# Shaping a minibinder against an oyster C-type lectin domain

The site on this target, an oyster (Ostreidae) protein annotated as C-type lectin domain family 17, member A-like, posed a mixed chemical problem. Alanine, valine and phenylalanine side chains lay among lysines and acidic residues, so a partner had to cover nonpolar surface while accommodating charges of both signs.

Target sequence: MFSGTSEVDAYGDYRQYFIVVNKLFSVDFIARANLLCSGNNSGYIFDAAAPICYKINTIPRTKSEAIDFCQESGGHLLRIKTDKKQKFVEVLPLEETDSIQKYRIDGENIDEEWKFSNGERITRFYWYPGEPNGHYNSIGLRVEHGGKWDDVKNNNEHGCICEKEIE

Starting binder sequence: NDEELNEVVEEILEYVKENSGKKYKRIRLPEDSEEIKSLSAEDFFKVAEKLEERAKNNKYKDDIEKAAYLLERQALESL

Computed backbone of the complex, before any changes:
């Protein structure tokens, strides 16, 4: 990649191979993604490791208000489909305040099946142990539980995390 | 060299052990480690890979994987 970057050895470092093979594409992708992500003062931030273009909101909103908030900036509520995205939210510095203990992400239980708002069925879950326990139909990341999932009511007011597609 | 990287791995594992499970305490990298500060991007990836291997069947698996994520992010941001 840069001066001093090693070549991927034949055996074991698929991750380093990807970086080396995509040397120019990885740098160009990161630069382009960052520009697309944060453009027009949208408030979105790029995390290259996920990768993800995201925005955190700390003004309490209901589920429908949070959806509208994300749509107004060209995004949607965060969709966590992979271990990597779950680790992203668990290292994210989510603030807890008197009015914010949870952050909404995408997901709704409809007829005992959890789905993202695009209709896709959710197949990987990151519930905090013992959750879901309230029989509520939405998902929030609980700050006290390190960003693991809790079920939450649609009409409760929480923070939220938006995601914008990079393309 | 591998010995230096293994020392960094042990430093991070000890940090994770000391900080795992604490309420409101998120896992992060030790900010005062000169050994971590001296790593190249390549070395950050190697340490992250070693941490992911050490996380398997480890009591602190979840928090070790968070530390590996942070190293990977730091490596990518330095490109």
């Amino acid at each position: 990649m840069f001066s001093g970057t090693s070549e991927v050895d034949a055996y074991g470092d698929y991750r380093q191979y990807f970086i080396v093979v995509n040397k120019l594409f990885s740098v160009d992708f990161i630069a382009r993604a960052n520009l697309l992500c944060s453009g027009n003062n949208s408030g979105y931030i790029f995390d290259a490791a996920a990768p993800i273009c995201y925005k955190i909101n700390t003004i309490p909103r209901t589920k429908s208000e949070a959806i509208d908030f994300c749509q107004e900036s060209g995004g949607h509520l965060l969709r966590i489909k992979t271990d990597k995205k779950q680790k992203f939210v668990e290292v994210l510095p989510l603030e807890e305040t008197d009015s914010i203990q949870k952050y909404r992400i995408d997901g709704e239980n409809i007829d005992e099946e959890w789905k993202f708002s695009n209709g896709e069925r959710i197949t990987r879950f990151y519930w905090y142990p013992g959750e879901p326990n309230g029989h509520y139909n939405s998902i929030g990341l609980r700050v006290e539980h390190g960003g693991k999932w809790d079920d939450v009511k649609n009409n409760n007011e929480h923070g939220c995390i938006c995601e914008k597609e990079i393309e | 060299n591998d010995e230096e990287l293994n020392e960094v791995v042990e430093e991070i594992l000890e940090y994770v052990k000391e900080n795992s499970g604490k309420k409101y305490k998120r896992i992060r990298l030790p900010e005062d480690s000169e050994e971590i500060k001296s790593l190249s991007a390549e070395d950050f990836f190697k340490v992250a890979e070693k941490l992911e291997e050490r996380a398997k069947n480890n009591k602190y698996k979840d928090d070790i994987e968070k530390a590996a994520y942070l190293l990977e992010r730091q490596a990518l941001e330095s490109l």

All structures and the effects of every sequence change were inferred computationally, not measured. The 79-residue binder met the target mainly through its fourth helix, with help from a loop spanning residues 23 to 26. Each variant was compared with the parent, meaning the best design up to that point.

## Lys23Glu/Ala48Gly

The binder's loop residue Lys23 formed a salt bridge with target Glu144, while its Ala48, in helix 3, made no steady contact. The predicted effect was strongly negative, and no reliable pose emerged. Charge reversal may have repelled Glu144, or glycine may have weakened the helix.

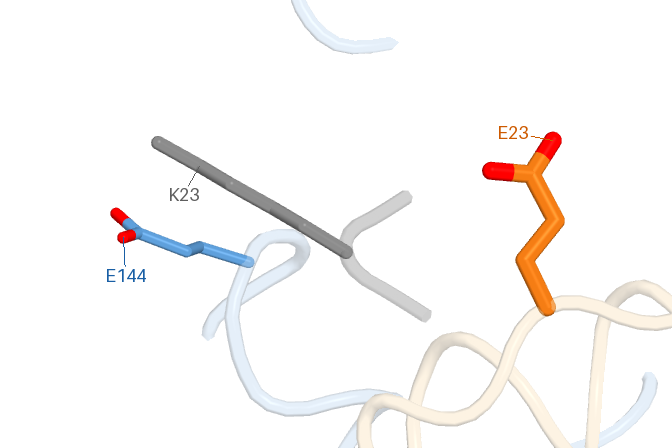
Lys23Glu near target Glu144, overlaid on the parent's pose, with the old side chain gray, the new one orange and target residues blue. Here and below, any dashes link polar atoms that lie close in one sampled model; the text counts only contacts that most of the models share.

## Glu42Asp/Leu76Asn

Binder Glu42, in helix 3, had no lasting partner, whereas Leu76, in helix 4, rested against target Ala48 and Ala49. The pair was predicted to be highly deleterious, leaving the docking uncertain. A polar amide is plausibly a poor cover for two methyl groups.

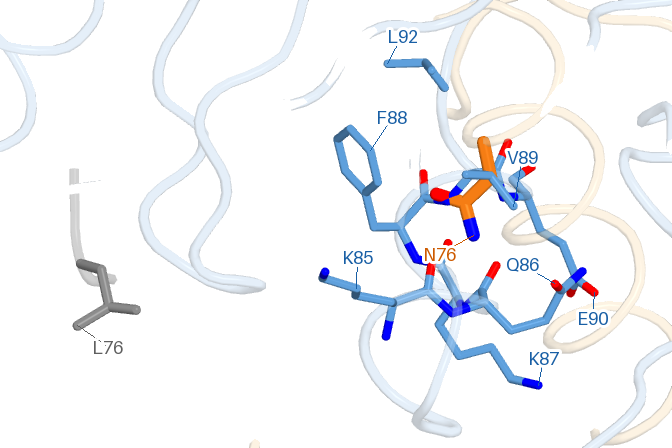
Leu76Asn overlaid on the parent's pose, with target Lys87, Phe88 and Glu90 among the residues drawn.

## Glu49Ser/Tyr69Arg

Binder Glu49 lay outside the interface, but Tyr69 sat at its center. The ring packed against target Asp47, Ala49, Ala50, Lys84, Lys87, Phe88 and Val91, and the residue hydrogen-bonded to Asp47 and the Ala50 backbone. This variant was computed to be very unfavorable, with no dependable pose. Arginine probably could not reproduce the ring's fit, and would bring positive charge between lysines.

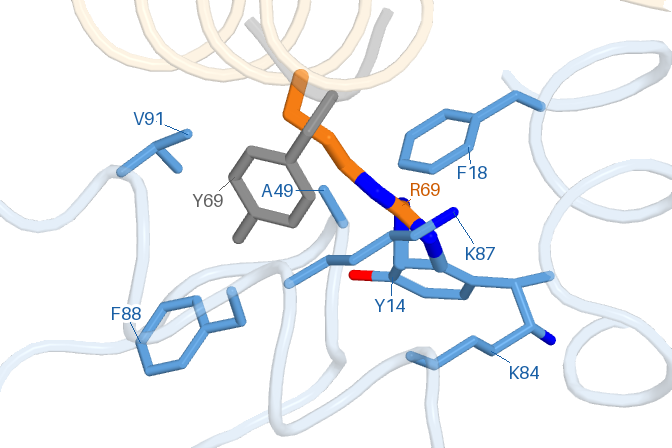
Tyr69Arg with target Ala49, Lys84, Lys87, Phe88 and Val91.

## Ala48Arg/Glu49Gln/Glu72Ser

Of these binder residues, only Glu72 in helix 4 engaged the target, through salt bridges to Arg15 and Lys84. The combination was predicted to be very harmful and could not be placed with confidence. Serine lacks the charge and reach for those bridges, though the helix 3 replacements may have contributed.

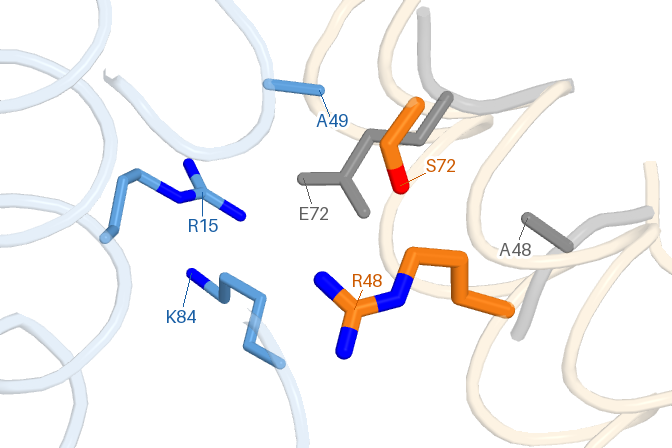
Glu72Ser and Ala48Arg with target Arg15, Ala49 and Lys84.

## Lys66Gln/Tyr69Glu

Binder Lys66 lay across target Lys87 and Val91 and paired with Glu90, one helical turn from Tyr69 in its pocket. The predicted effect was sharply negative, and the complex was left unresolved. Glutamine gave up the charge pairing, while glutamate likely fitted poorly in a partly nonpolar pocket containing Asp47.

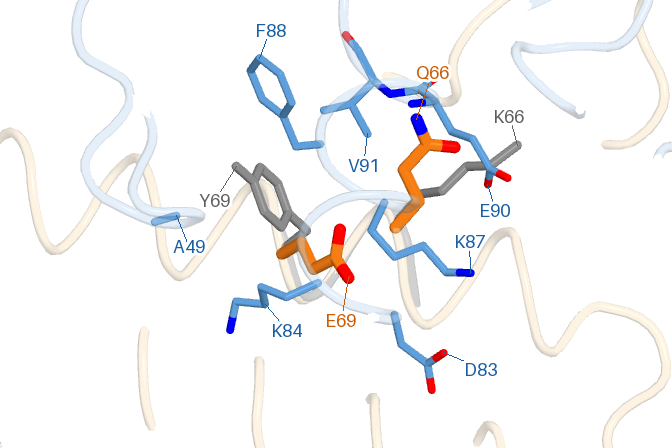
Tyr69Glu and Lys66Gln overlaid on the parent's pose, near target Lys84, Lys87, Phe88, Glu90 and Val91.

## Glu42Gln/Glu72Tyr/Leu79Ala

Here binder Glu72, the partner of target Arg15 and Lys84, changed along with Glu42 and the terminal Leu79, neither in steady contact. The set was computed to be markedly unfavorable, yielding no trustworthy pose. Tyrosine has the length that serine lacks but is also uncharged, which hinted that the carboxylate mattered.

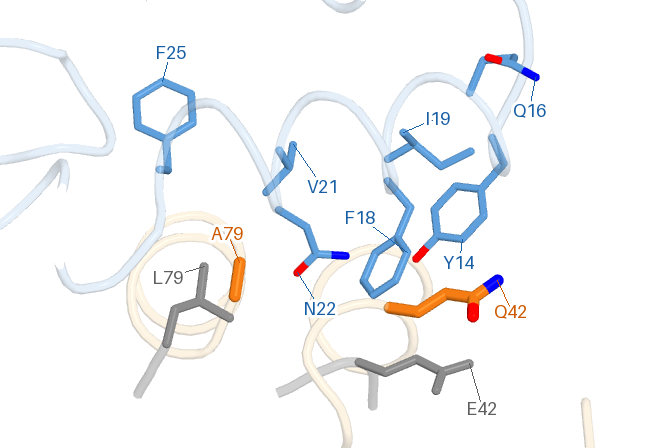
Leu79Ala and Glu42Gln with target Phe18, Ile19 and Phe25.

## Glu52Tyr/Glu72Ala

Binder Glu52, in helix 3, only grazed target Arg15, which Glu72 bridged along with Lys84. Replacing both was predicted to be severely deleterious, and no clear binding mode remained. Removing two acids near basic target residues presumably spoiled the charge match.

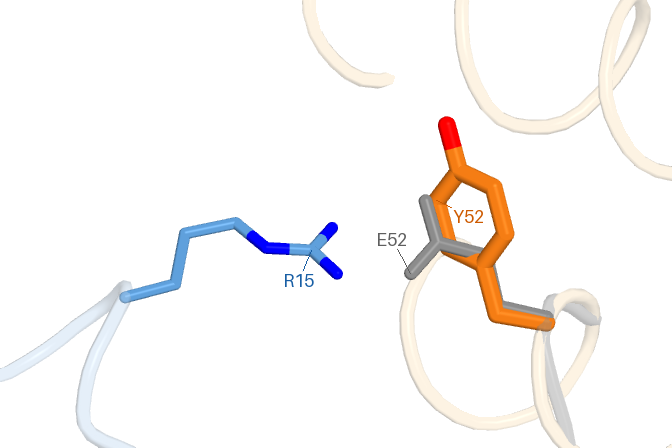
Glu52Tyr overlaid on the parent's pose beside target Arg15.

## Asp62Asn/Leu76Ala/Ser78Gly

In the binder's fourth helix, Asp62 paired with target Lys87 while lying near the like-charged Glu90, Leu76 covered target Ala48 and Ala49, and Ser78 had no steady partner. The predicted effect was strongly negative, with the pose undetermined. A lost charge, a shortened nonpolar side chain and a more flexible helix end were all possible causes.

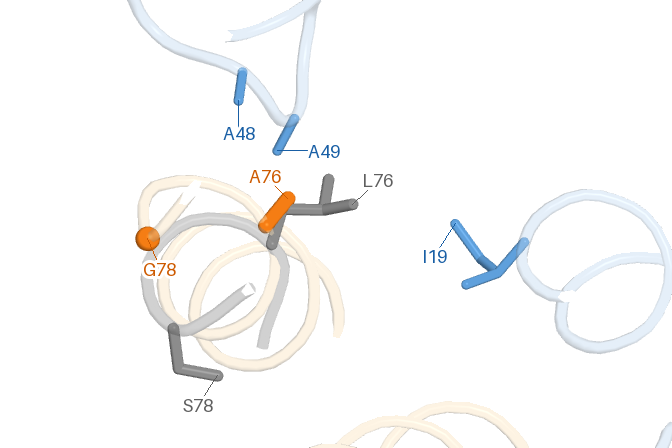
Leu76Ala and Ser78Gly overlaid on the parent's pose, with target Ile19, Ala48 and Ala49.

## Lys66Phe/Leu70Lys/Leu76Pro

Binder Lys66 bridged to target Glu90, Leu70 packed against Val91, and Leu76 met the alanine pair. Together these replacements were predicted to be very harmful, and no credible docking was found. Phenylalanine could not pair with Glu90, lysine brought charge to a nonpolar contact, and proline probably distorted the helix.

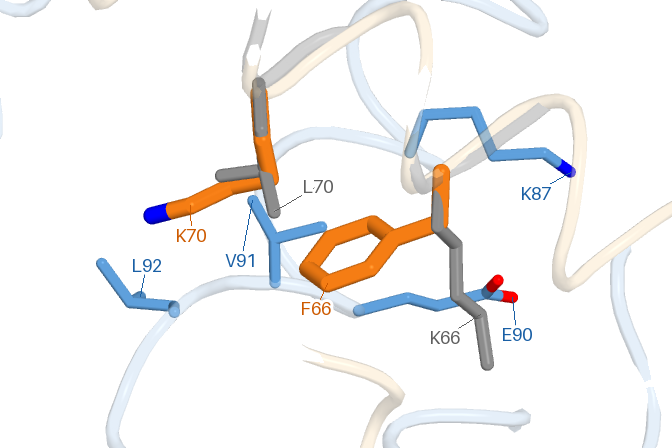
Lys66Phe and Leu70Lys overlaid on the parent's pose, with target Lys87, Glu90, Val91 and Leu92.

## Asp62Glu/Leu70Ala/Leu79Phe

Binder Asp62 paired with target Lys87, Leu70 touched Val91, and Leu79 had no regular contact. The variant was computed to be highly unfavorable and lacked a well-defined pose. Alanine may have left Val91 uncovered, although the longer acid or the terminal ring could also have interfered.

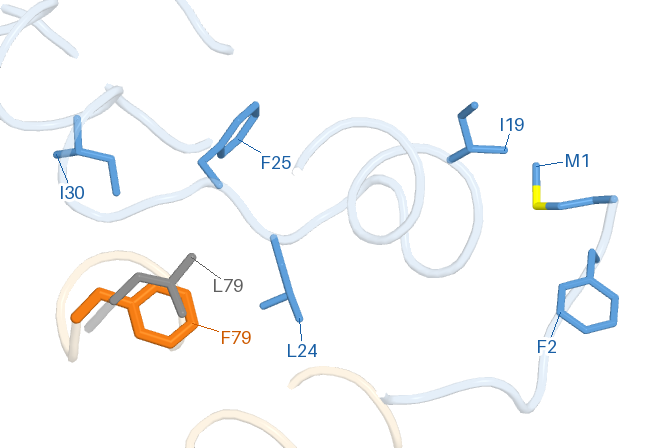
Leu79Phe with target Ile19, Leu24, Phe25 and Ile30.

## Glu18Lys/Ser38Ala/Arg73Gln

Binder Glu18 and Ser38, in helices 1 and 2, were outside the interface; Arg73, in helix 4, packed on target Ala49 and formed a salt bridge with Asp47. A large negative effect was predicted, with no reliable placement. The likeliest explanation was that neutral glutamine left Asp47 without its countercharge.

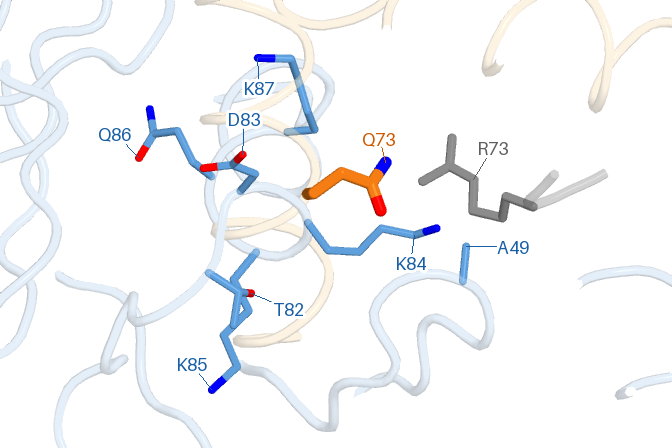
Arg73Gln overlaid on the parent's pose, with target Ala49, Asp83 and Lys84 among the residues drawn.

## Ile27Phe/Leu76Tyr

The binder's loop residue Ile27 made no steady contact, and Leu76 reached only target Ala48 and Ala49. This pair was predicted to be beneficial and became the parent. Tyr76 kept both alanines and extended to target Phe25 and Ile30, while Phe27 just brushed Glu90.

The pose also shifted. Binder Lys25 gained a salt bridge to target Glu96, as binder Tyr24 lost its hydrogen bond there and binder Lys23 left Glu144, suggesting that the Lys23 bridge was dispensable. Broader nonpolar coverage by Tyr76 was a plausible source of the gain, but neither replacement was tried alone.

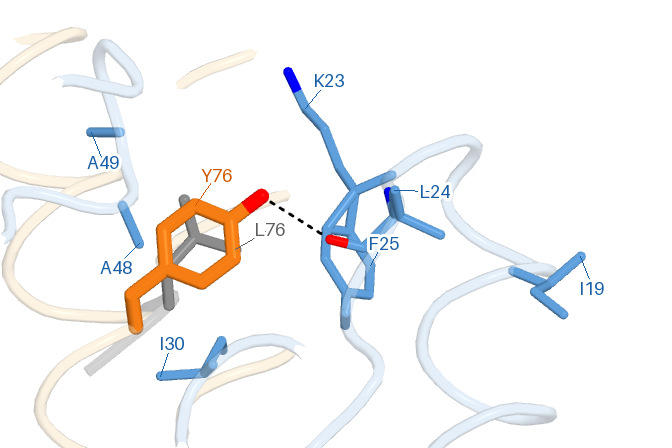
Leu76Tyr with target Phe25, Ile30, Ala48 and Ala49.

## Glu42Tyr/Lys66Met/Glu72Asn

In the new parent, binder Glu42 was still unengaged, Lys66 contacted target Lys87, Glu90 and Val91, and Glu72 bridged target Lys23 and Lys84. The triple replacement was predicted to be strongly deleterious. Tyr42 picked up target Ile19, but Met66 kept only Lys87, Asn72 hardly reached Ala49, and binder Tyr69 lost its packing on Lys84. The new nonpolar contact apparently could not offset the missing salt bridges.

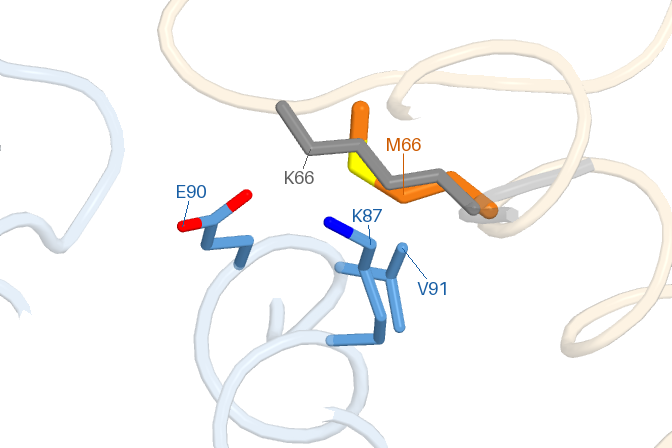
Lys66Met with target Lys87, Glu90 and Val91.

## Glu7Lys/Tyr60Asp/Ala75Gly

None of these binder residues, in helix 1, a loop and helix 4 respectively, touched the target steadily. The variant was computed to be favorable and was carried forward as the parent. The new side chains also stayed clear of the target, and the only gain was binder Glu72 packing on target Ala49. The contacts did little to explain this result.

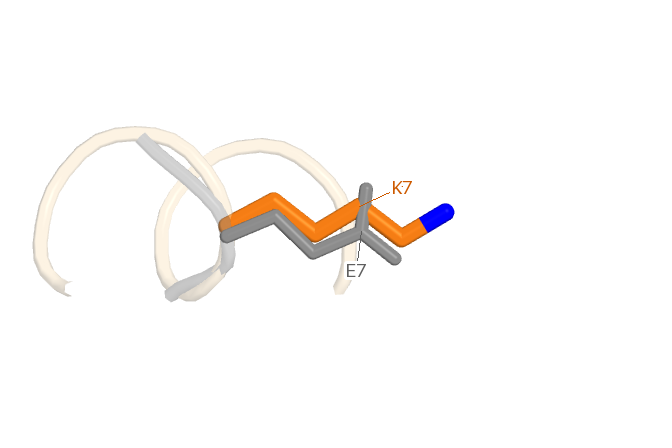
Glu7Lys, with no target residue close enough to be drawn.

## Arg26Gln/Asp62Trp/Lys66Trp

Binder Arg26 lay along target Val91, Leu92 and Pro93, Asp62 now bridged both Lys87 and Lys148, and Lys66 paired with Glu90. The changes were predicted to be very harmful. In a shifted pose, Gln26 retained only Val91, adding a hydrogen bond to its backbone. Trp62 packed against target Asp83, Gln86, Lys87 and Tyr126, and Trp66 kept the lysine's neighbors without its salt bridge.

Binder Tyr76 gained target Leu24 and a hydrogen bond to the Phe25 backbone, but Tyr69 lost its hold on Ala50 and Glu72 left Ala49. Added bulk seemed a poor substitute for charge pairing and a well-seated central tyrosine.

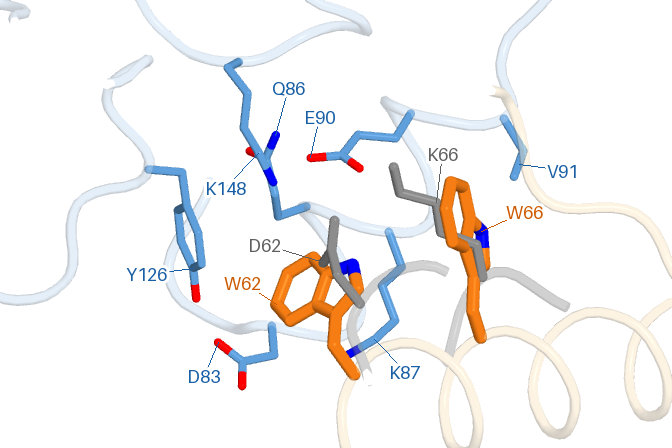
Asp62Trp and Lys66Trp with target Asp83, Gln86, Lys87, Glu90, Val91 and Tyr126.

## Arg26Glu/Tyr76Pro

Binder Arg26 covered target Val91 through Pro93, and Tyr76 spanned Phe25, Ile30 and the alanine pair. The predicted effect was heavily negative, with no convincing pose. Proline removed the ring and likely disturbed the helix, while glutamate may have been unwelcome near target Glu90 and Glu96.

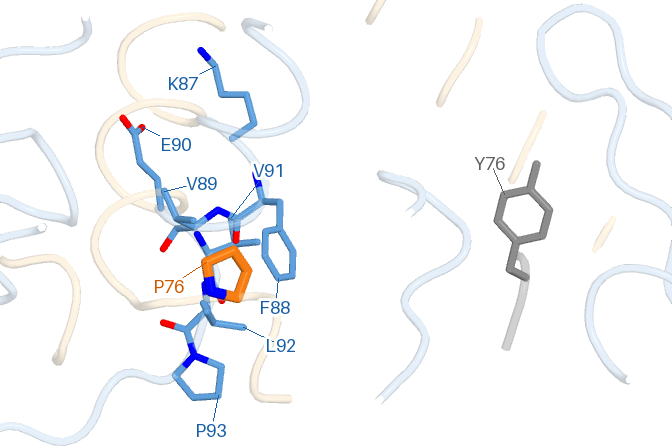
Tyr76Pro overlaid on the parent's pose, with target residues Lys87 through Pro93.

## Glu42Arg/Asp62Glu/Tyr69Trp

Binder Glu42 had no steady partner, Asp62 bridged target Lys87 and Lys148, and Tyr69 filled its pocket, hydrogen-bonded to Asp47 and Ala50. This combination was computed to be very unfavorable, and its docking was uncertain. Tryptophan is bulkier and lacks the hydroxyl, so aromatic character alone may not have sufficed, though the other replacements could share responsibility.

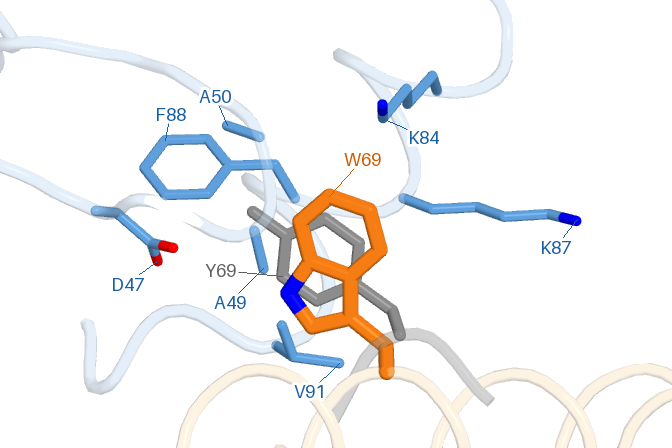
Tyr69Trp with target Asp47, Ala49, Ala50, Lys84, Lys87, Phe88 and Val91.

## The resulting design

The best design combined Ile27Phe/Leu76Tyr with Glu7Lys/Tyr60Asp/Ala75Gly. It was predicted to be far more favorable than the start, with a confidently modelled interface in which binder Leu79 also packed on target Phe18 and Val27.

Final binder sequence: NDEELNKVVEEILEYVKENSGKKYKRFRLPEDSEEIKSLSAEDFFKVAEKLEERAKNNKDKDDIEKAAYLLERQGYESL

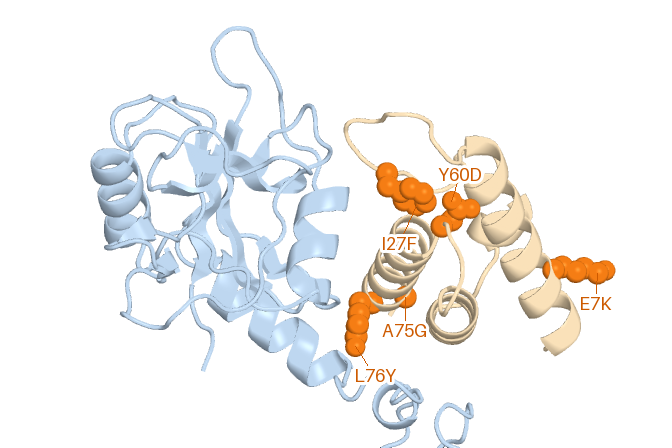
The final complex, with the target pale blue, the binder pale orange and side chains differing from the start as orange spheres.

## What the target appeared to want

The predictions favored a helix carrying tyrosine at binder position 69, its ring packed among target Ala49, Phe88 and Val91 and its hydrogen bonds satisfied by Asp47 and the Ala50 backbone. Nonpolar coverage continued with leucine at 70 against Val91 and a large side chain, here tyrosine, at 76 reaching Phe25 and Ile30.

Around this core they favored matched charges: binder Asp62 for target Lys87 and Lys148, Glu65 for Lys87, Lys66 for Glu90, Glu72 for Lys84, and Arg73 for Asp47. In the binder's loop, Lys25 paired with target Glu96 and Arg26 lay along Val91 to Pro93.

The calculations argued against replacing Tyr69, neutralizing the helix's charges or trading them for aromatic bulk, shortening the side chain at 70, and putting a small residue or proline at 76. Since every variant carried several replacements, these preferences remained inferences about individual positions.